Interviewer: The target is a nitrogen fixation-related protein from Methanococcus: MESLKVAIASTDGVNVNMHFGAATHFLIFEIKDNVAEFLEFRENPTKHIKDHTDRWNYALELLKDCGAIFCSRMGDHPKSVLEGKGMKVVMTENTLKDALKEFLTA

The starting antibody Fv is: VH: EVQLVQSGAEVKKPGSSVKVSCKASGGPRTMHIISWVRQAPGQGLEWMGGIIPVLDMANYAQKFQGRVTITADESTSTAYMELSSLRSEDTAVYYCARFSYPQMYVTSWGQGTLVTVSS VL: NFMLTQPHSVSESPGKTVTISCTRSSGSIGSDYVYWYQQRPGSAPTTVIYRYDQRPSGVPDRFSGSIDSSSNSASLTISGLKTEDEADYYCQSALNSQTRWVFGGGTKLTVL

The two are predicted to dock like this:
Amino acid sequence: MESLKVAIASTDGVNVNMHFGAATHFLIFEIKDNVAEFLEFRENPTKHIKDHTDRWNYALELLKDCGAIFCSRMGDHPKSVLEGKGMKVVMTENTLKDALKEFLTA
Amino acid sequence: EVQLVQSGAEVKKPGSSVKVSCKASGGPRTMHIISWVRQAPGQGLEWMGGIIPVLDMANYAQKFQGRVTITADESTSTAYMELSSLRSEDTAVYYCARFSYPQMYVTSWGQGTLVTVSS
Amino acid sequence: NFMLTQPHSVSESPGKTVTISCTRSSGSIGSDYVYWYQQRPGSAPTTVIYRYDQRPSGVPDRFSGSIDSSSNSASLTISGLKTEDEADYYCQSALNSQTRWVFGGGTKLTVL
């Protein structure tokens, strides 16, 4: 029952390559018993949201069930908000495979 | 546009195993899921399992857990499904299907591989 | 786990409209996207609707999809029926979004 959902910001599904606020898609993994399983893609309609604050607020709601987020970059304010809610923020430009592997061994 | 080409038809004896291949060609090399779906004569589609090749992450339908192994070889862009302990009920056409990112739907199906298990 | 139930067959005349239902046995139809596939005799399936109501490029706009929370079902609607639409149609969803696929039993569409 002790599982963690992890969201990864990516445009190509291979690399962690998106700024949190500009990410168009998130890949969701479930980590249970130190094993990662792919769950789903979540589409983030950022081009339909003009206001910067509304964009990352939408992403917060979209990912409210997640305990970690991987992205290439994140602004200081969103980072503080997410970490204040107990979410782990991992900023990396590694492949999804390597980023997940490092997360599982940390 | 990715095309999926599967290995040819097979005739197998009960108790043996079969390994069907699914080779991708064309299109961009992006994250995707290769799912395996079978169809017995006159029956509907039945999901067997799938793999995310770039992550080497496979999962299986409970019905086939223990009998099916799904693998991928990234260097050849080929996924494999191996079904063991074959029975006459396993006679079916076996399809691979590619659920592609970022389209987020099945963009390609293989042509199907008939596996006949003769009693 | 859930099941998806489709009618075994439907028929309609060329030029008319047909709707094929896909009813989910447990949990909400809105919890997990529904996809529709067309399979002509002797051929592999092809996607005609994804994520409830979206069409892949090349699929005519006379194909449409919808959901209805009150009946807990998804529907494929084909207007302006053509004889080439005669095929088997399958709905598909997934437990936990794409990790475990569930297919409906399939519907044979006959165009008279």
């Amino acid at each position: 029952m002790e599982s963690l959902k992890v969201a990864i910001a990516s445009t190509d599904g291979v690399n962690v390559n998106m700024h949190f606020g500009a990410a168009t898609h998130f890949l969701i993994f479930e980590i249970k018993d130190n094993v990662a399983e792919f769950l789903e893609f979540r589409e983030n309609p950022t081009k339909h949201i003009k206001d910067h604050t509304d964009r990352w607020n939408y992403a917060l709601e979209l990912l409210k069930d997640c305990g970690a987020i991987f992205c290439s970059r994140m602004g200081d304010h969103p980072k503080s908000v997410l970490e204040g809610k107990g979410m782990k923020v991992v900023m990396t430009e590694n492949t999804l495979k390597d980023a997940l592997k490092e997360f599982l061994t940390a | 546009e990715v095309q999926l080409v599967q290995s040819g038809a097979e005739v197998k004896k009960p108790g043996s195993s079969v390994k069907v291949s699914c080779k991708a060609s064309g299109g961009p090399r992006t994250m995707h899921i290769i799912s395996w779906v079978r169809q017995a004569p006159g029956q509907g589609l039945e999901w067997m399992g799938g793999i995310i090749p770039v992550l080497d992450m496979a999962n299986y339908a409970q019905k086939f857990q223990g009998r099916v192994t799904i693998t991928a070889d990234e260097s050849t862009s080929t996924a494999y499904m191996e079904l063991s302990s074959l029975r006459s009920e396993d006679t079916a056409v076996y399809y691979c299907a590619r659920f592609s990112y970022p389209q987020m739907y099945v963009t390609s199906w293989g042509q199907g591989t008939l596996v006949t298990v003769s009693s | 786990n859930f099941m998806l139930t489709q009618p075994h067959s439907v028929s309609e005349s060329p030029g008319k409209t047909v709707t094929i239902s896909c009813t989910r046995s447990s949990g909400s139809i809105g919890s997990d996207y529904v996809y529709w596939y067309q399979q002509r005799p002797g051929s592999a399936p092809t996607t005609v609707i994804y994520r409830y109501d979206q069409r892949p490029s090349g699929v005519p706009d006379r194909f449409s999809g919808s959901i209805d929370s009150s009946s807990n079902s998804a529907s494929l609607t084909i207007s302006g029926l053509k004889t080439e639409d005669e095929a088997d149609y399958y709905c598909q969803s997934a437990l936990n979004s794409q990790t475990r696929w569930v297919f409906g039993g399939g519907t044979k569409l006959t165009v008279l």

Designer: Every structure here is modelled, and every effect on binding is predicted from those models rather than measured.

Interviewer: Numbering sequentially along each chain, the first step is VH M57E/M104S. M57, in CDR-H2, rests on target F29 and A36, and M104, in CDR-H3, on target F41. Does the pair hurt binding?

Designer: Yes, predicted binding falls sharply, and no reliable pose emerges. Both swaps put polar groups against hydrophobic target residues, a plausible cost, but their effects can't be separated here. The starting design remains our reference.

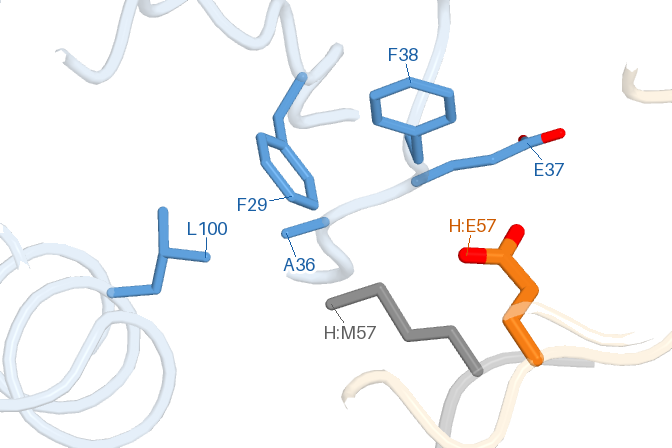
VH M57E near target F29, A36 and F38, with the old side chain gray, the new one orange and target residues blue. Dashes in these pictures mark polar contacts in a single prediction; the text goes by what most predictions agree on, which may be fewer bonds.

Interviewer: VH Y101, in CDR-H3, hydrogen-bonds to the target's S10 backbone and touches T11, D12, G13, H25, L27 and F41. How would you describe the impact of Y101W?

Designer: Negligible, by prediction, so the reference stands. Tryptophan bonds to the target's T11 backbone instead and loses D12 and G13, while VL Q98 picks up target F41. The gains and losses may cancel.

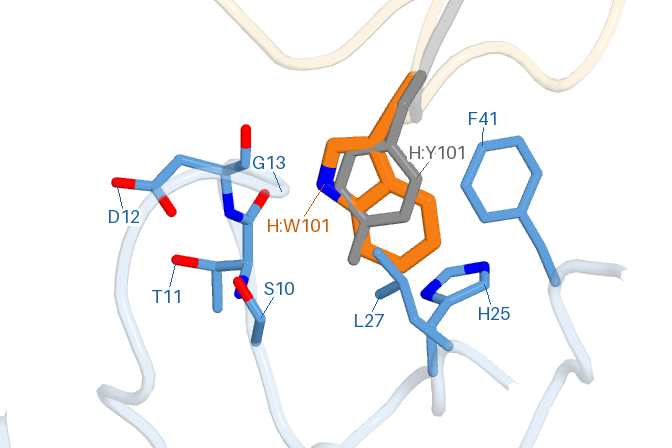
VH Y101W with target S10 to G13, H25, L27 and F41.

Interviewer: With VH M57E alone, replacing the methionine on target F29 and A36, is binding tighter or looser?

Designer: Far looser than the reference, the prediction says. The geometry is uncertain, but glutamate probably pays for shedding water beside a nonpolar patch.

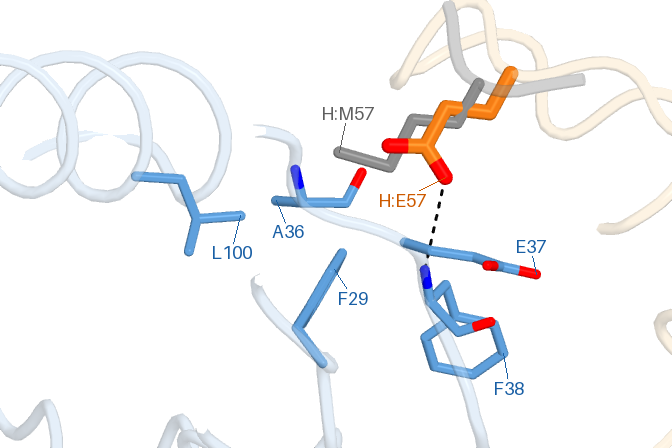
VH M57E beside target F29, A36 and E37.

Interviewer: VL N96, in CDR-L3, only grazes target L39. Does N96F hurt binding?

Designer: Yes, it is predicted to. There is no dependable pose, and so faint an original contact doesn't explain the loss.

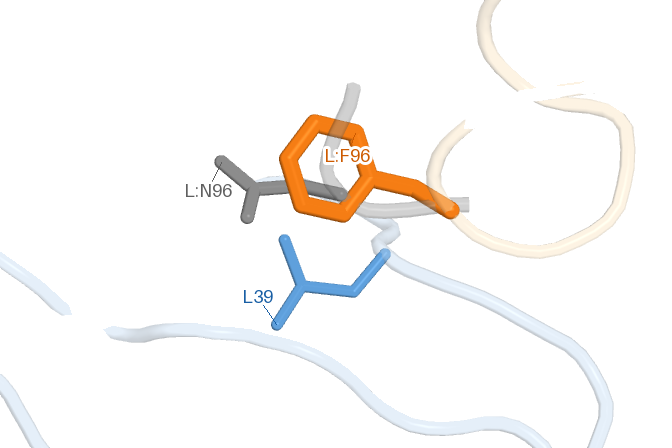
VL N96F beside target L39.

Interviewer: In the same loop, VL S97 lies against target E40, and VL T99 against target F38. What is the impact of S97Y/T99M?

Designer: Strongly negative, as computed. The new contacts are unclear. Two larger side chains may crowd this target strand, though either could be responsible.

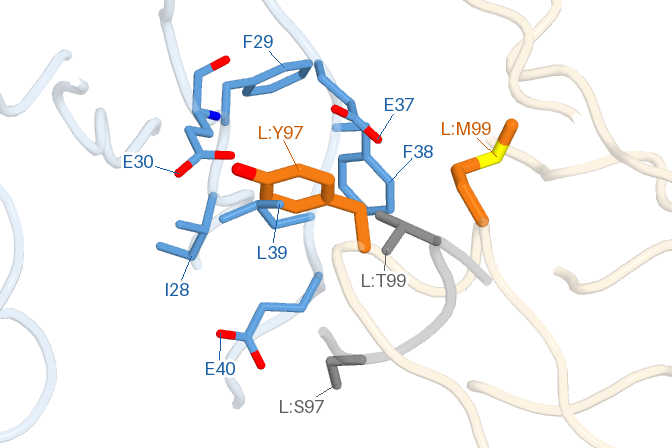
VL S97Y/T99M laid onto the reference pose, near target E37, F38, L39 and E40.

Interviewer: VH P102, in CDR-H3, brushes target H25, while VL S97 meets target E40. Does VH P102Y/VL S97N bind more tightly or more loosely?

Designer: More loosely, in the prediction, with no trustworthy pose. Losing proline might relax a useful loop shape, but neither swap is isolated.

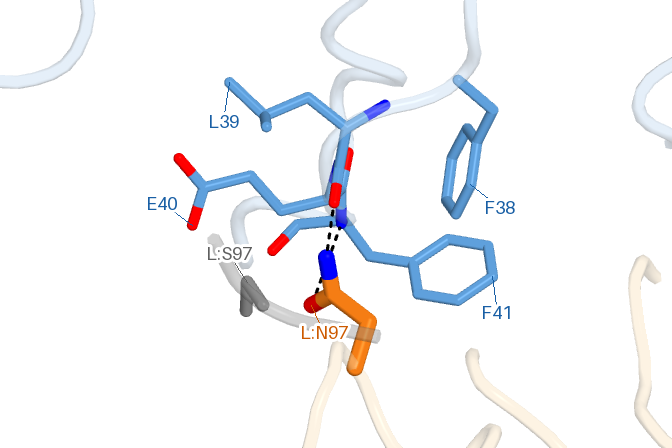
VL S97N near target F38, L39, E40 and F41.

Interviewer: Does VL T99D, replacing the threonine against target F38, hurt binding?

Designer: Yes, the predicted loss is large. Its placement is unresolved, but aspartate would trade threonine's methyl group for a charge beside an aromatic ring, with acidic target E37 nearby.

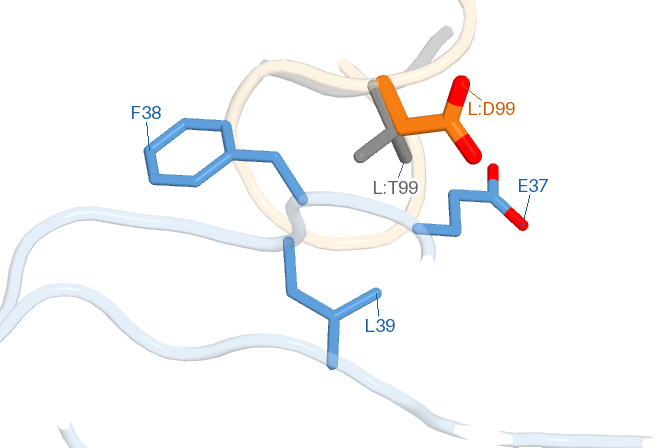
VL T99D near target E37, F38 and L39.

Interviewer: VH F99, in CDR-H3, leans on target F41, and VL R51, in CDR-L2, forms a salt bridge with target E43. How would you describe VH F99H/VL R51E?

Designer: Negative for predicted binding, without a settled pose. Glutamate could repel target E43, and histidine offers a smaller, more polar ring. Either might matter.

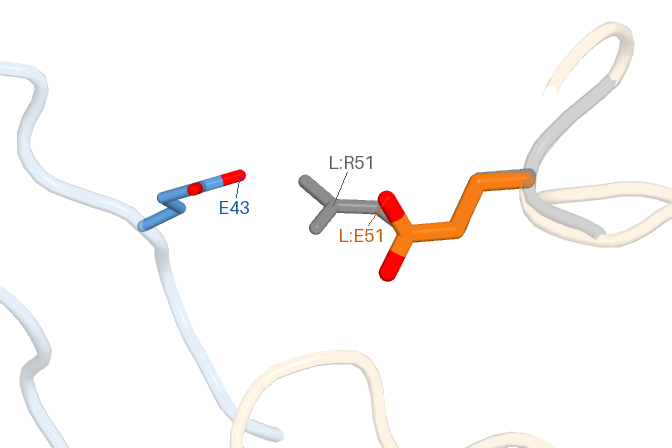
VL R51E laid onto the reference pose, beside target E43.

Interviewer: And VL R51S alone, at that salt bridge to target E43: tighter or looser?

Designer: Looser than the reference, as modelled. I can't place the serine reliably, but it is short and neutral, so losing the charge pairing is a likely cause.

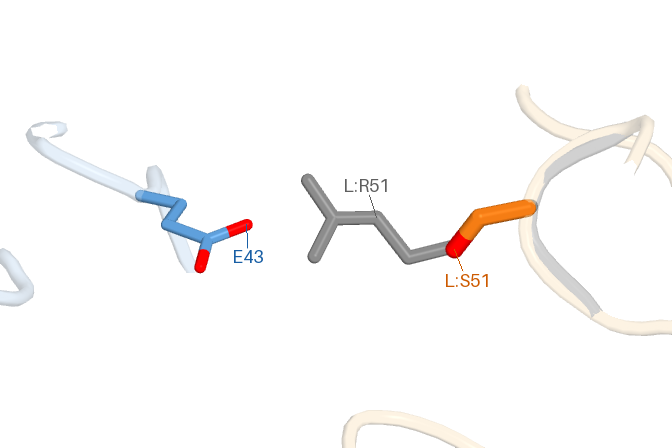
VL R51S laid onto the reference pose, beside target E43.

Interviewer: Back at VH M57, which sits on target F29 and A36, does M57D hurt binding?

Designer: Yes, severely, according to the prediction. No clear pose results. Aspartate echoes glutamate, suggesting that this patch tolerates negative charge poorly at either side-chain length.

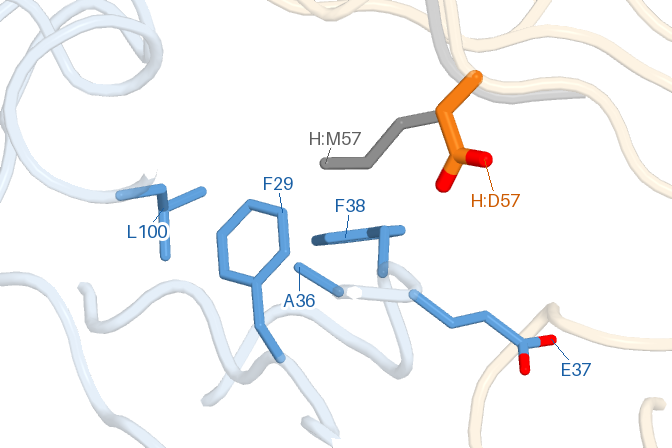
VH M57D laid onto the reference pose, near target F29, A36 and E37.

Interviewer: VH M104 touches target F41, and VL S97 target E40. What impact does VH M104S/VL S97W have?

Designer: A strongly negative one is predicted, with the contacts undetermined. Serine may give up packing, or tryptophan may be too bulky for the strand.

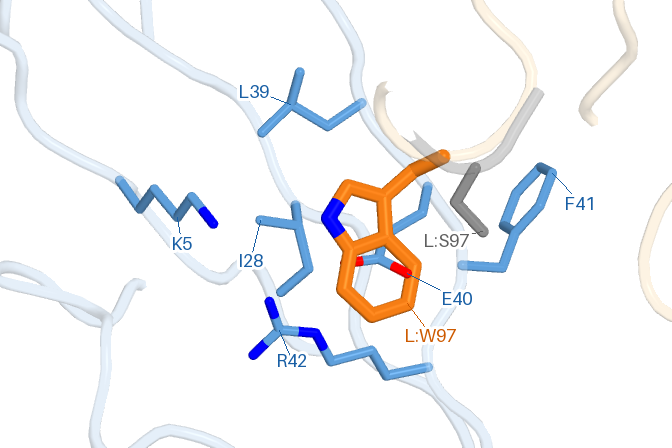
VL S97W laid onto the reference pose, near target L39, E40, F41 and R42.

Interviewer: VH Y101 reaches target loop S10 to G13, plus H25, L27 and F41. Does Y101V bind more tightly or more loosely?

Designer: More loosely, by prediction. The pose is uncertain, but valine is probably too short to span loop and strands as an aromatic ring can.

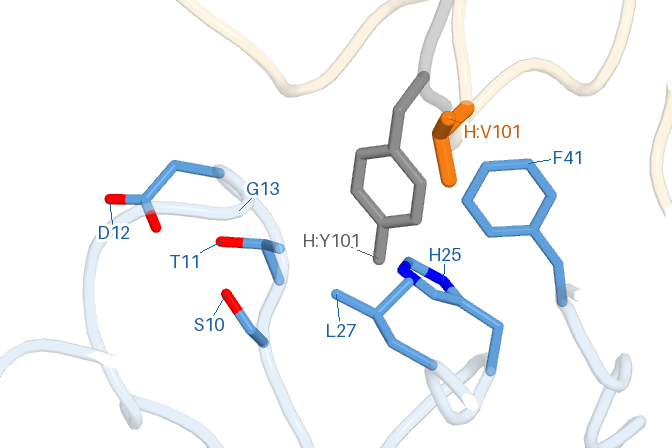
VH Y101V with target S10 to G13, H25, L27 and F41.

Interviewer: Does VH M104Y/VL S97D, changing the residues on target F41 and E40 respectively, hurt binding?

Designer: Yes, computed binding is much weaker, with no convincing pose. Aspartate may be repelled by target E40, or tyrosine may fit poorly. The reference is still the starting design.

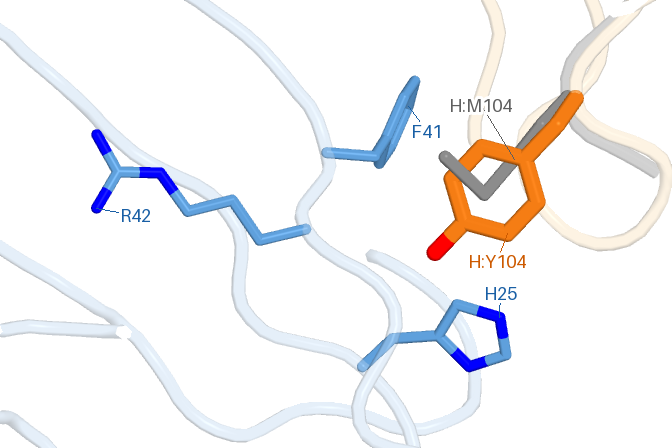
VH M104Y laid onto the reference pose, near target H25, F41 and R42.

Interviewer: How would you describe the impact of VH Y101F, replacing the tyrosine that bonds to the target's S10 backbone?

Designer: Positive, as predicted, and it becomes the reference. The hydrogen bond goes, but the ring keeps its packing partners. VH T30 gains target D12 and VH M104 gains target E43, while VH I33 leaves target F38. Perhaps the hydroxyl's bond doesn't repay the cost of burying it.

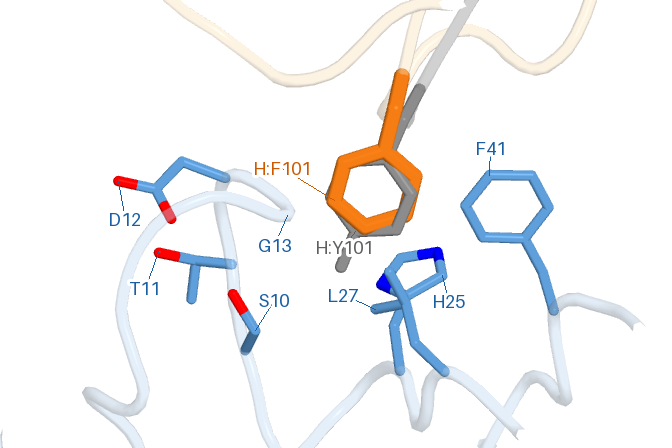
VH Y101F with target S10 to G13, H25, L27 and F41.

Interviewer: In CDR-H1, VH T30 now touches target D12. VH M31 shares a backbone hydrogen bond with D12 and contacts target G13, L27, F38 and F41. Is T30V/M31F tighter or looser?

Designer: Tighter than the reference, in the prediction, so both swaps carry forward. V30 only skims target D12 and V14, F31 keeps methionine's bond and partners, and VH F101 loses target G13 and L27. A rigid ring may fill this hydrophobic patch better, but neither swap can take sole credit.

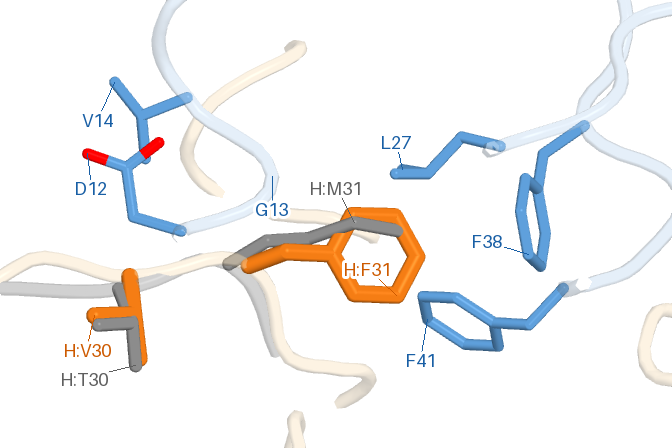
VH T30V/M31F with target D12, G13, V14, L27, F38 and F41.

Interviewer: VH M104 now rests on target F41 and E43. Does M104D hurt binding?

Designer: No, it is predicted to help, and it joins the reference. Aspartate keeps target F41 and drops E43. VH R29, F99 and F101 gain contact with target V14, F41 and L27 respectively, while VH M57 leaves target F29 and A36. The shorter side chain may let the binder settle differently; its own contacts don't explain the gain.

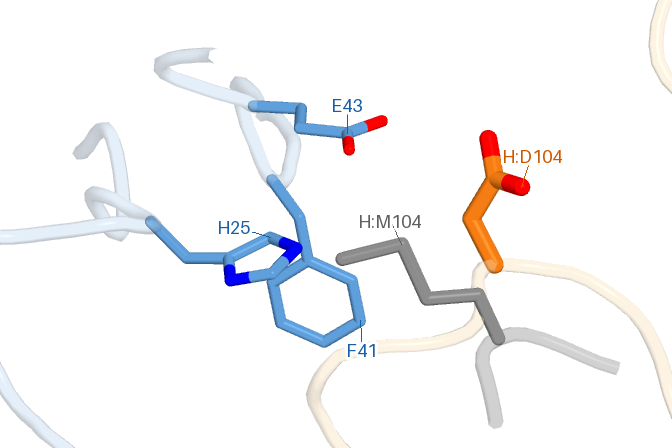
VH M104D near target H25, F41 and E43.

Interviewer: Which design is best overall?

Designer: VH T30V/M31F/Y101F/M104D, with VL unchanged. It is predicted to bind far better than the start, and its interface is modelled with confidence.

Its sequence is: VH: EVQLVQSGAEVKKPGSSVKVSCKASGGPRVFHIISWVRQAPGQGLEWMGGIIPVLDMANYAQKFQGRVTITADESTSTAYMELSSLRSEDTAVYYCARFSFPQDYVTSWGQGTLVTVSS VL: NFMLTQPHSVSESPGKTVTISCTRSSGSIGSDYVYWYQQRPGSAPTTVIYRYDQRPSGVPDRFSGSIDSSSNSASLTISGLKTEDEADYYCQSALNSQTRWVFGGGTKLTVL

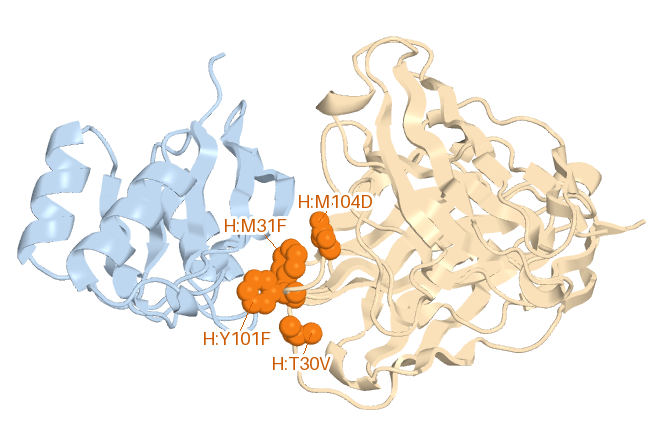
The final complex, target pale blue and binder pale orange, with side chains that differ from the start as orange spheres.

Interviewer: What does this target want from a binder?

Designer: The predictions favor aromatic and hydrophobic side chains over target L27, F29, F38 and F41. Phenylalanines at VH 31 and 101 link that surface to the target loop around D12, supported by VH I33, I52, L55 and F99. At VH 101, phenylalanine does best, tyrosine and tryptophan are comparable, and valine falls short. VH F31 is favored together with V30, and aspartate suits VH 104 in that background.

In VL, they favor keeping R51, although it ends up bonding to the target's F41 backbone rather than E43, and the small polar S97 and T99 along target E37 to L39. They disfavor acids at VH 57 and VL 99, and phenylalanine at VL 96. Every replacement of VL S97 also fares worse, but always alongside another swap, so that warning is less certain.